Mutational analysis of a nanobody against a SHOCT domain-containing protein

Target, a SHOCT domain-containing protein from Bacillota (possibly a single domain): MFYEIEGIGTIPPMSFEDDQLVTERKTYPYDQIKDLYITNSAAFSPYAILKVKYDGGVDSVPFNRHRLKVVKHAIKEWRLLQTNKEKKQPTDLDPYQQIKELKELLDMDAITQEEYDKKKKELLDL

Starting nanobody (VHH): EVQLVESGGGLVQAGGSLRLSCVASGIIVGSNDMAWYRQPPGNERDWVATIIEDRTYYADSVKGRFTVSRDNAKNTLYLQMNSLEPEDTATYYCWDDNNQIWGQGTLVTVSS

Predicted complex (target, then binder):
């Protein structure tokens, strides 16, 4: 993926590149990121905050809220990369945990309702 | 319970200075992403400044005139406002992004 997010006020730009998130302070390789999520939803705020969870803690990265949809899409693409990596891991998770992960993909629009229902049925051996 | 209480507002002449305070309880100010907003009379609430760890960010309209800071020993967020203009007249609000909580506001009036 490649998405550039322009700055606003003195908030600097950031970019989602092929294998890393680049910010003013730090570059985060995608495989070192544990979680990505957005906070700060005040309706009139010109920025939102991207939370970057990694092995040393959670960083806060402010970004231009006019690009909120692009950042949400980039998080979905990053999460799909992590989901594919997780499918290659040992499958000792119980079926209900795996269904929870499938529901997360459905909520992100990464899979369709039909795909979700089919995979859920397979996991529950129905 | 999380509470934010702003103070330090008042009437000031154009070109003057004020320092606003936001005293917090139920959080540690130094640990949270914090901001100042303002609402001019009859207008929408606008972003002023944000502090994340040791980094500060400003709206273009206040850049170079306003400084956000915090004192962790007093659990207090500050906004130093210099070179005040009549357009800076507003109710100023403290914001805690982590808890999504507003203070009650403090009124600043800048006369010409």

Residues were numbered sequentially along each chain, without an antibody numbering scheme. The target site combined strand residues, notably Y47, I49, K51, S60 and P62, with loops carrying I8 to P12, R25, N40 and F44 to P46. In the starting design, CDR2 lay against target T10 to P12, R25, Y47, S60 and P62, while D33 in CDR1 paired with target K51. Binder Y37, R45 and W102 gathered around target F44. All structures and outcomes described here came from computation, and none was measured in an assay. Each trial was built on and compared with the reference, meaning the best design up to that point.

1. Y57N in the binder likely gave a far poorer binder than the reference. Y57, in CDR2, had rested against target I11, P12 and P62 and hydrogen-bonded to target E24. With asparagine, no reliable complex was predicted. A small polar amide probably could not replace an aromatic ring on this nonpolar patch.

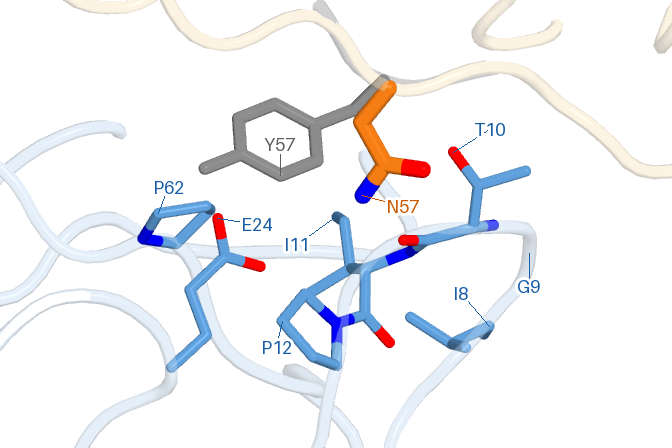
Y57N laid onto the earlier pose, with the old side chain in gray, the new one in orange and target I8 to P12, E24 and P62 in blue. The close-ups each come from a single predicted structure, whose polar contacts are dashed; the discussion ignores those that don't recur across predictions.

2. In simulations of the complex, the A35F, D54N, Y58R variant bound far less favorably than the reference. A35 in CDR1 had only grazed target Y47; in CDR2, D54 had formed a salt bridge with target R25, and the Y58 backbone had hydrogen-bonded to target T10. The variant could not be placed with confidence. Crowding by phenylalanine and loss of the charge pair were both plausible causes, but the three effects could not be separated.

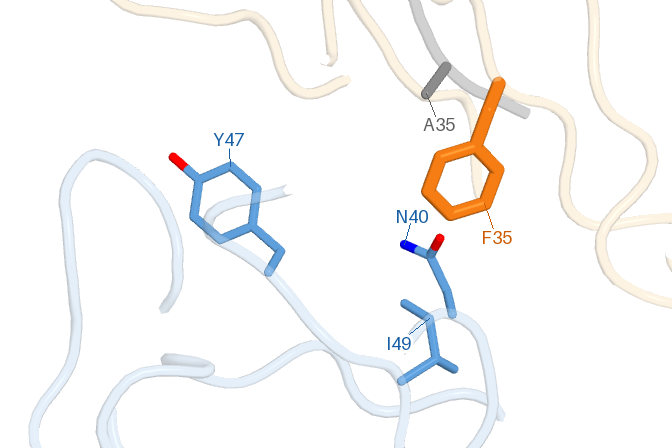
A35F beside target N40, Y47 and I49.

3. The computed verdict on Y57W was greatly reduced binding. Tryptophan still covered target I11, P12 and P62 but lacked the hydrogen bond to target E24. That loss, or a poorer fit of the larger ring, may have been responsible.

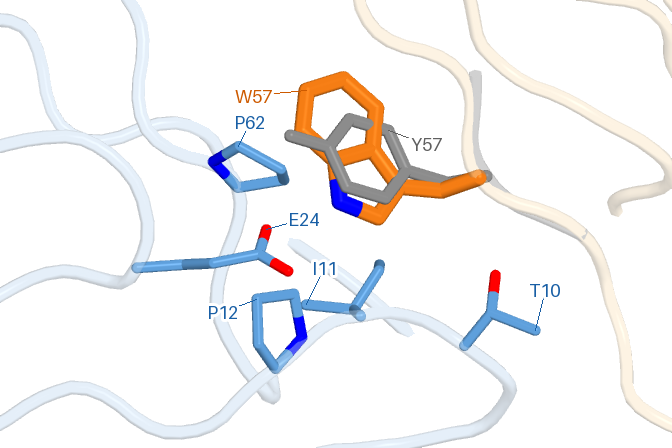
Y57W with target T10, I11, P12, E24 and P62.

4. Given I52S, the model expected sharply diminished binding. I52, in CDR2, had lain against target S60 and P62, whereas the serine variant had no well-defined binding mode. Serine presumably offered too little nonpolar surface to cover this part of the strand.

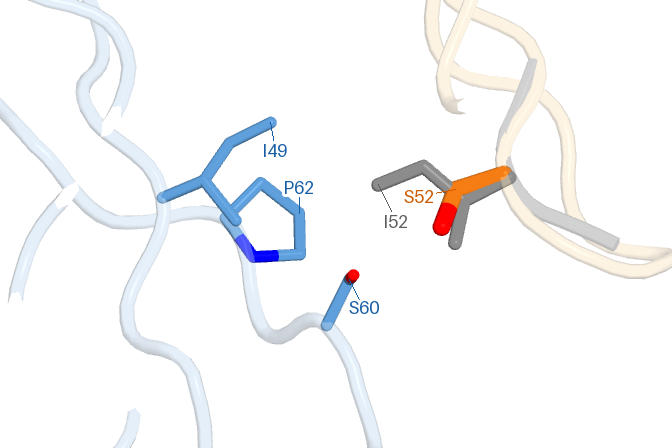
I52S laid onto the earlier pose, near target I49, S60 and P62.

5. Y58K was predicted to render the binder less sticky toward the target. Lysine kept the backbone hydrogen bonds to target T10, and binder D60 gained a contact with target G9. The contacts therefore did not explain the decline.

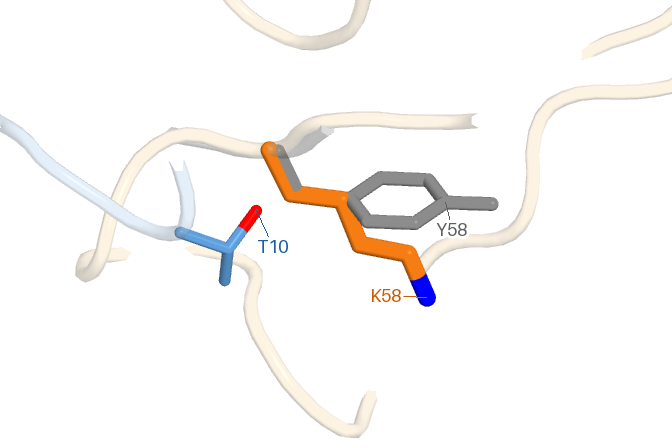
Y58K next to target T10.

6. Upon D97Y, the modelled complex formed more readily, and the variant became the reference. In CDR3, D97 had touched only target I49. Tyrosine instead lay against target N40, S45 and Y47 and hydrogen-bonded to the last two, while binder I52 picked up a contact with target I49. A large neutral side chain appeared to suit this uncharged patch better than a short carboxylate, which is costly to remove from water.

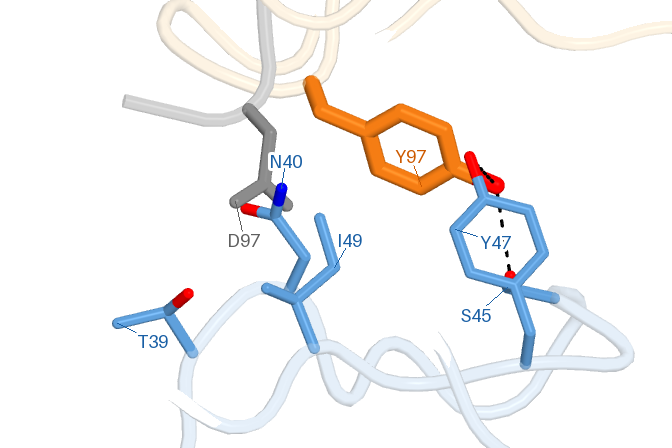
D97Y among target T39, N40, S45, Y47 and I49.

7. N99S likely left the binder on par with the reference and was not kept. Neither asparagine nor serine at this CDR3 position made a lasting contact with the target. Binder Y97 lost its packing against target S45, at no evident cost.

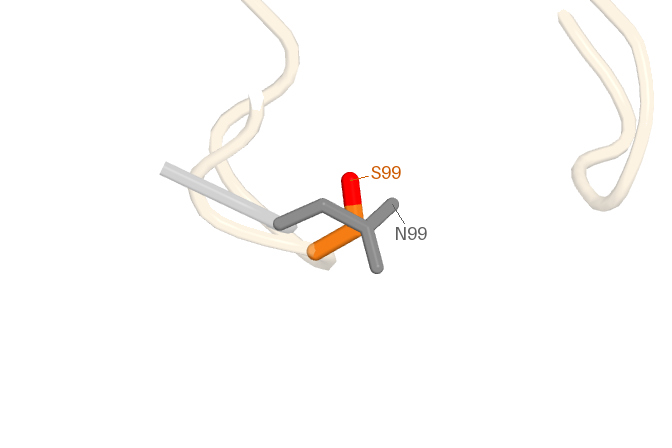
N99S, with no target residue close enough to be drawn.

8. In simulations, the Y57E variant bound far less favorably than the reference. The tyrosine had still been covering target I11, P12 and P62, and no dependable pose emerged without it. A charged carboxylate was probably a poor partner for an isoleucine and two prolines.

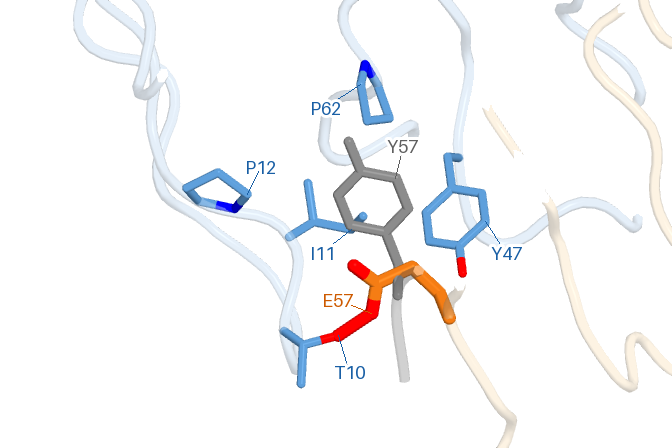
Y57E with target T10, I11, P12, Y47 and P62.

9. The predicted verdict on Y58F was essentially unchanged binding, and the reference kept its tyrosine. Phenylalanine preserved the hydrogen bonds to target T10, which came from the binder's main chain. The hydroxyl thus seemed dispensable, although the earlier lysine result suggested that the side chain still mattered.

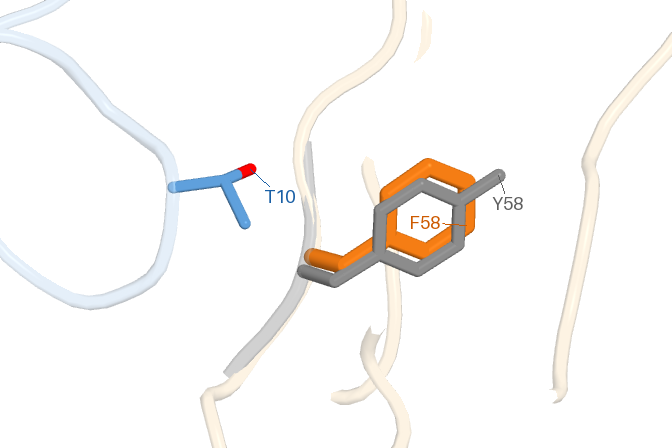
Y58F beside target T10.

10. Given R55E, Y58K and Y97L together, the model expected greatly diminished binding. R55 in CDR2 had lain against target R25 despite their like charges, binder Y58 had bonded to target T10, and binder Y97 had engaged target N40, S45 and Y47. No trustworthy pose remained, even though glutamate offered a charge complementary to target R25. Y58K had already been unfavorable alone, and leucine could not make tyrosine's side-chain hydrogen bonds, but each mutation's share was unknown.

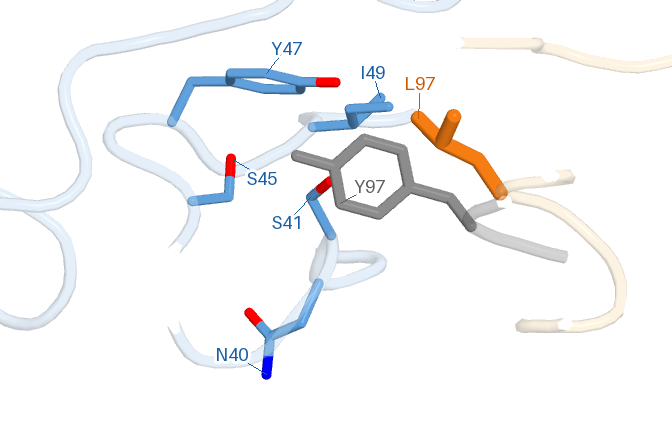
Y97L among target N40, S41, S45, Y47 and I49.

11. R55Y, Y97I and N98D together were predicted to make the binder stickier, and all three were carried into the new reference. Binder Y55 kept the contact with target R25 without bringing a second positive charge near it. Binder I97 gave up the hydrogen bonds to target S45 and Y47 and sat against target N40 and I49. Position 98, in CDR3, had no persistent contact before or after. Relief of charge repulsion and a nonpolar partner for target I49 were both possible benefits, but this trial alone could credit neither.

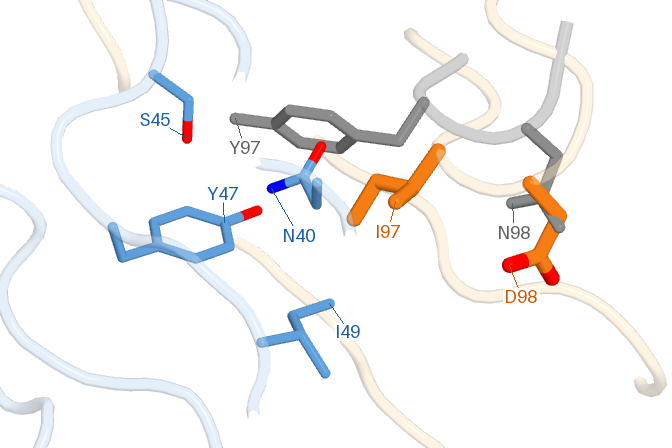
Y97I and N98D with target N40, S45, Y47 and I49.

12. Upon D33L, E53V and Y55E, the modelled complex formed far less readily. In the reference, binder D33 only brushed target I49, K51 and S60. E53, in CDR2, formed a salt bridge with target R25 while lying near the like-charged target D59, and binder Y55 leaned on the same arginine. The variant's placement was uncertain. Replacing both partners of target R25 may have been costly, though an effect of D33L could not be excluded.

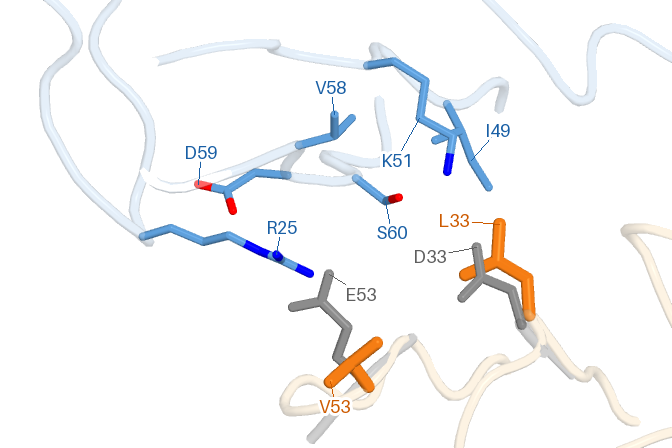
D33L and E53V laid onto the earlier pose, with target R25, I49, K51 and V58 to S60.

13. I52V likely produced a much poorer binder than the reference. Isoleucine had contacted target P62, whereas valine met target S60 instead, and binder D33 gained packing against target I49. Valine is only one methylene group smaller, so the large effect suggested that reaching the proline mattered, in keeping with the serine result.

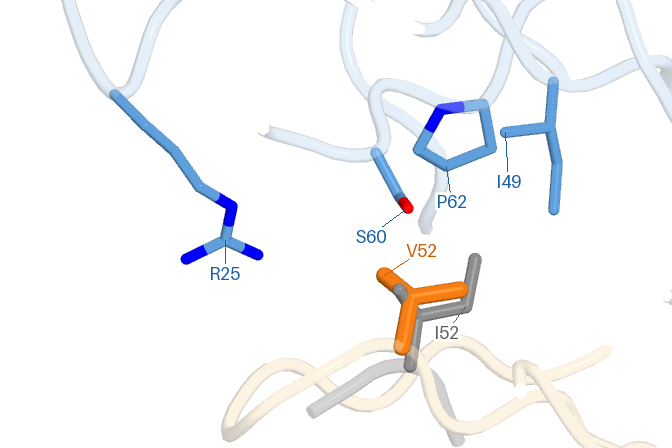
I52V near target R25, I49, S60 and P62.

14. In simulations, Y58F on the current reference bound about as favorably as its parent and was not retained. The main-chain hydrogen bonds to target T10 again persisted. The two aromatic residues thus appeared interchangeable in both backgrounds.

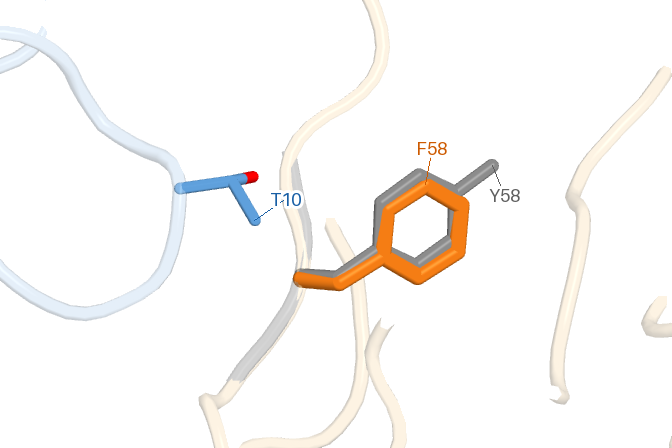
Y58F alongside target T10.

15. The computed verdict on Y55R was greatly reduced binding. The restored arginine still contacted target R25 and added a hydrogen bond to the backbone of target S60, but it again placed two positive charges together. Repulsion probably outweighed the extra bond, whereas an aromatic ring can lie favorably against arginine. This reversion isolated one mutation from trial 11 and supported a major role for binder Y55 in this background.

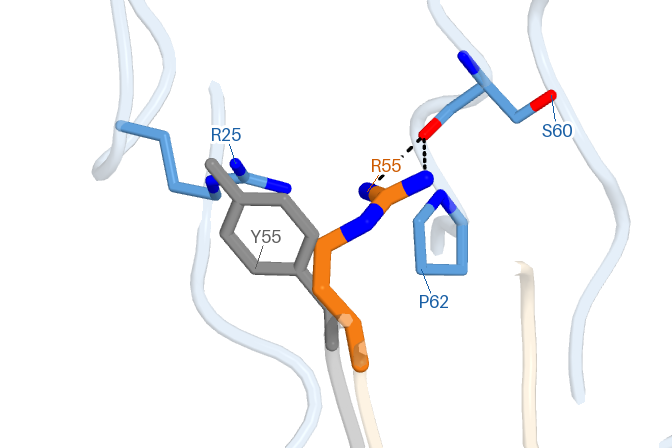
Y55R with target R25, S60 and P62.

16. Given A35Y, T50V and Y57W, the model expected severely diminished binding. Binder A35 had just reached target Y47, T50 in CDR2 had both touched and hydrogen-bonded to that residue, and binder Y57 had covered target I11, P12 and P62. The prediction did not settle on a convincing complex. Valine lacks threonine's hydroxyl, and tyrosine may have overfilled position 35, but Y57W had been very damaging alone, so neither could be blamed individually.

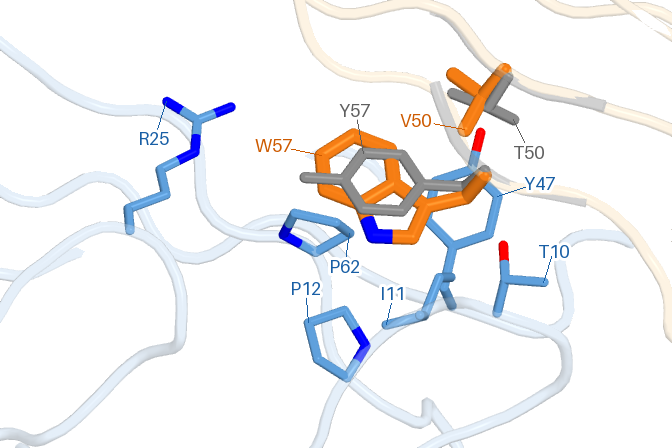
Y57W and T50V laid onto the earlier pose, with target T10 to P12, R25, Y47 and P62.

17. Y57F was predicted to leave the binder far less sticky toward the target. Phenylalanine kept contact with target I11 and P62 but exchanged target P12 for Y47, and the pose shifted. Binder D33, W47 and I52 gained contacts with target I49, S45 and Y47, respectively. However, binder Y37 lost target F44, binder W47 lost target I11, and the bond between the backbones of binder Y58 and target T10 disappeared. The hydroxyl may have helped to position the ring, although it made no steady hydrogen bond to the target in this reference.

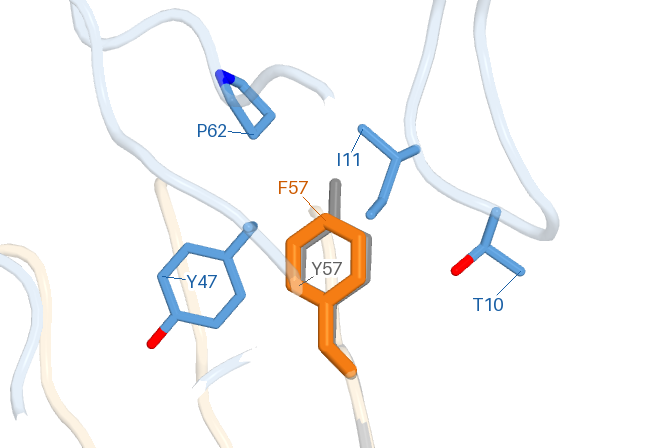
Y57F, with the old binder laid onto the new pose, near target T10, I11, Y47 and P62.

The best design overall came from trial 11. It differed from the start by R55Y, D97I and N98D, had a confidently modelled interface, and was predicted to bind far better than the starting nanobody.

Final nanobody: EVQLVESGGGLVQAGGSLRLSCVASGIIVGSNDMAWYRQPPGNERDWVATIIEDYTYYADSVKGRFTVSRDNAKNTLYLQMNSLEPEDTATYYCWDIDNQIWGQGTLVTVSS

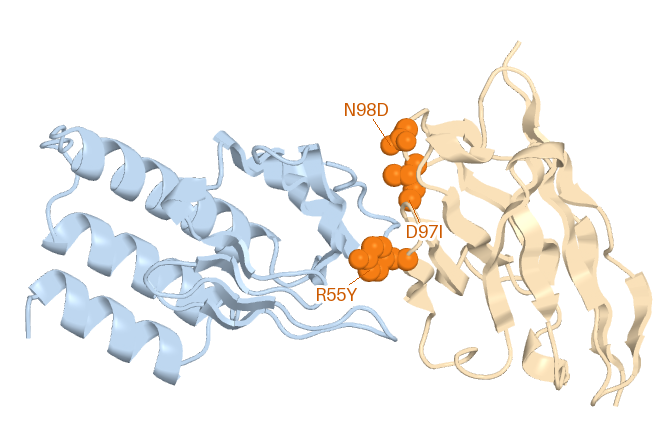
The whole final complex, with the target in pale blue, the binder in pale orange and the side chains changed by R55Y, D97I and N98D as orange spheres.

The predictions favored an interface centred on CDR2. Binder position 57 needed tyrosine over target I11, P12 and P62, and position 52 did best with isoleucine reaching target P62. Beside target R25, the favored arrangement was a neutral aromatic tyrosine at binder position 55, with E53 supplying a salt bridge. Binder position 58 bonded to target T10 through its backbone and accepted tyrosine or phenylalanine. At binder position 97, tyrosine improved on aspartate, and isoleucine served in the best design, although neither it nor D98 was tested alone. Binder W47 and T50 against target Y47, K63 against target T10, and Y37, W95 and W102 around target F44 completed the interface, but their individual contributions were not established.

The predictions disfavored every replacement tried for binder Y57, even aromatic ones, as well as smaller side chains at 52, arginine at 55 and lysine at 58. Bulky aromatics at binder position 35 and glutamate at 55 occurred only in unfavorable combinations, so the evidence against them was weaker.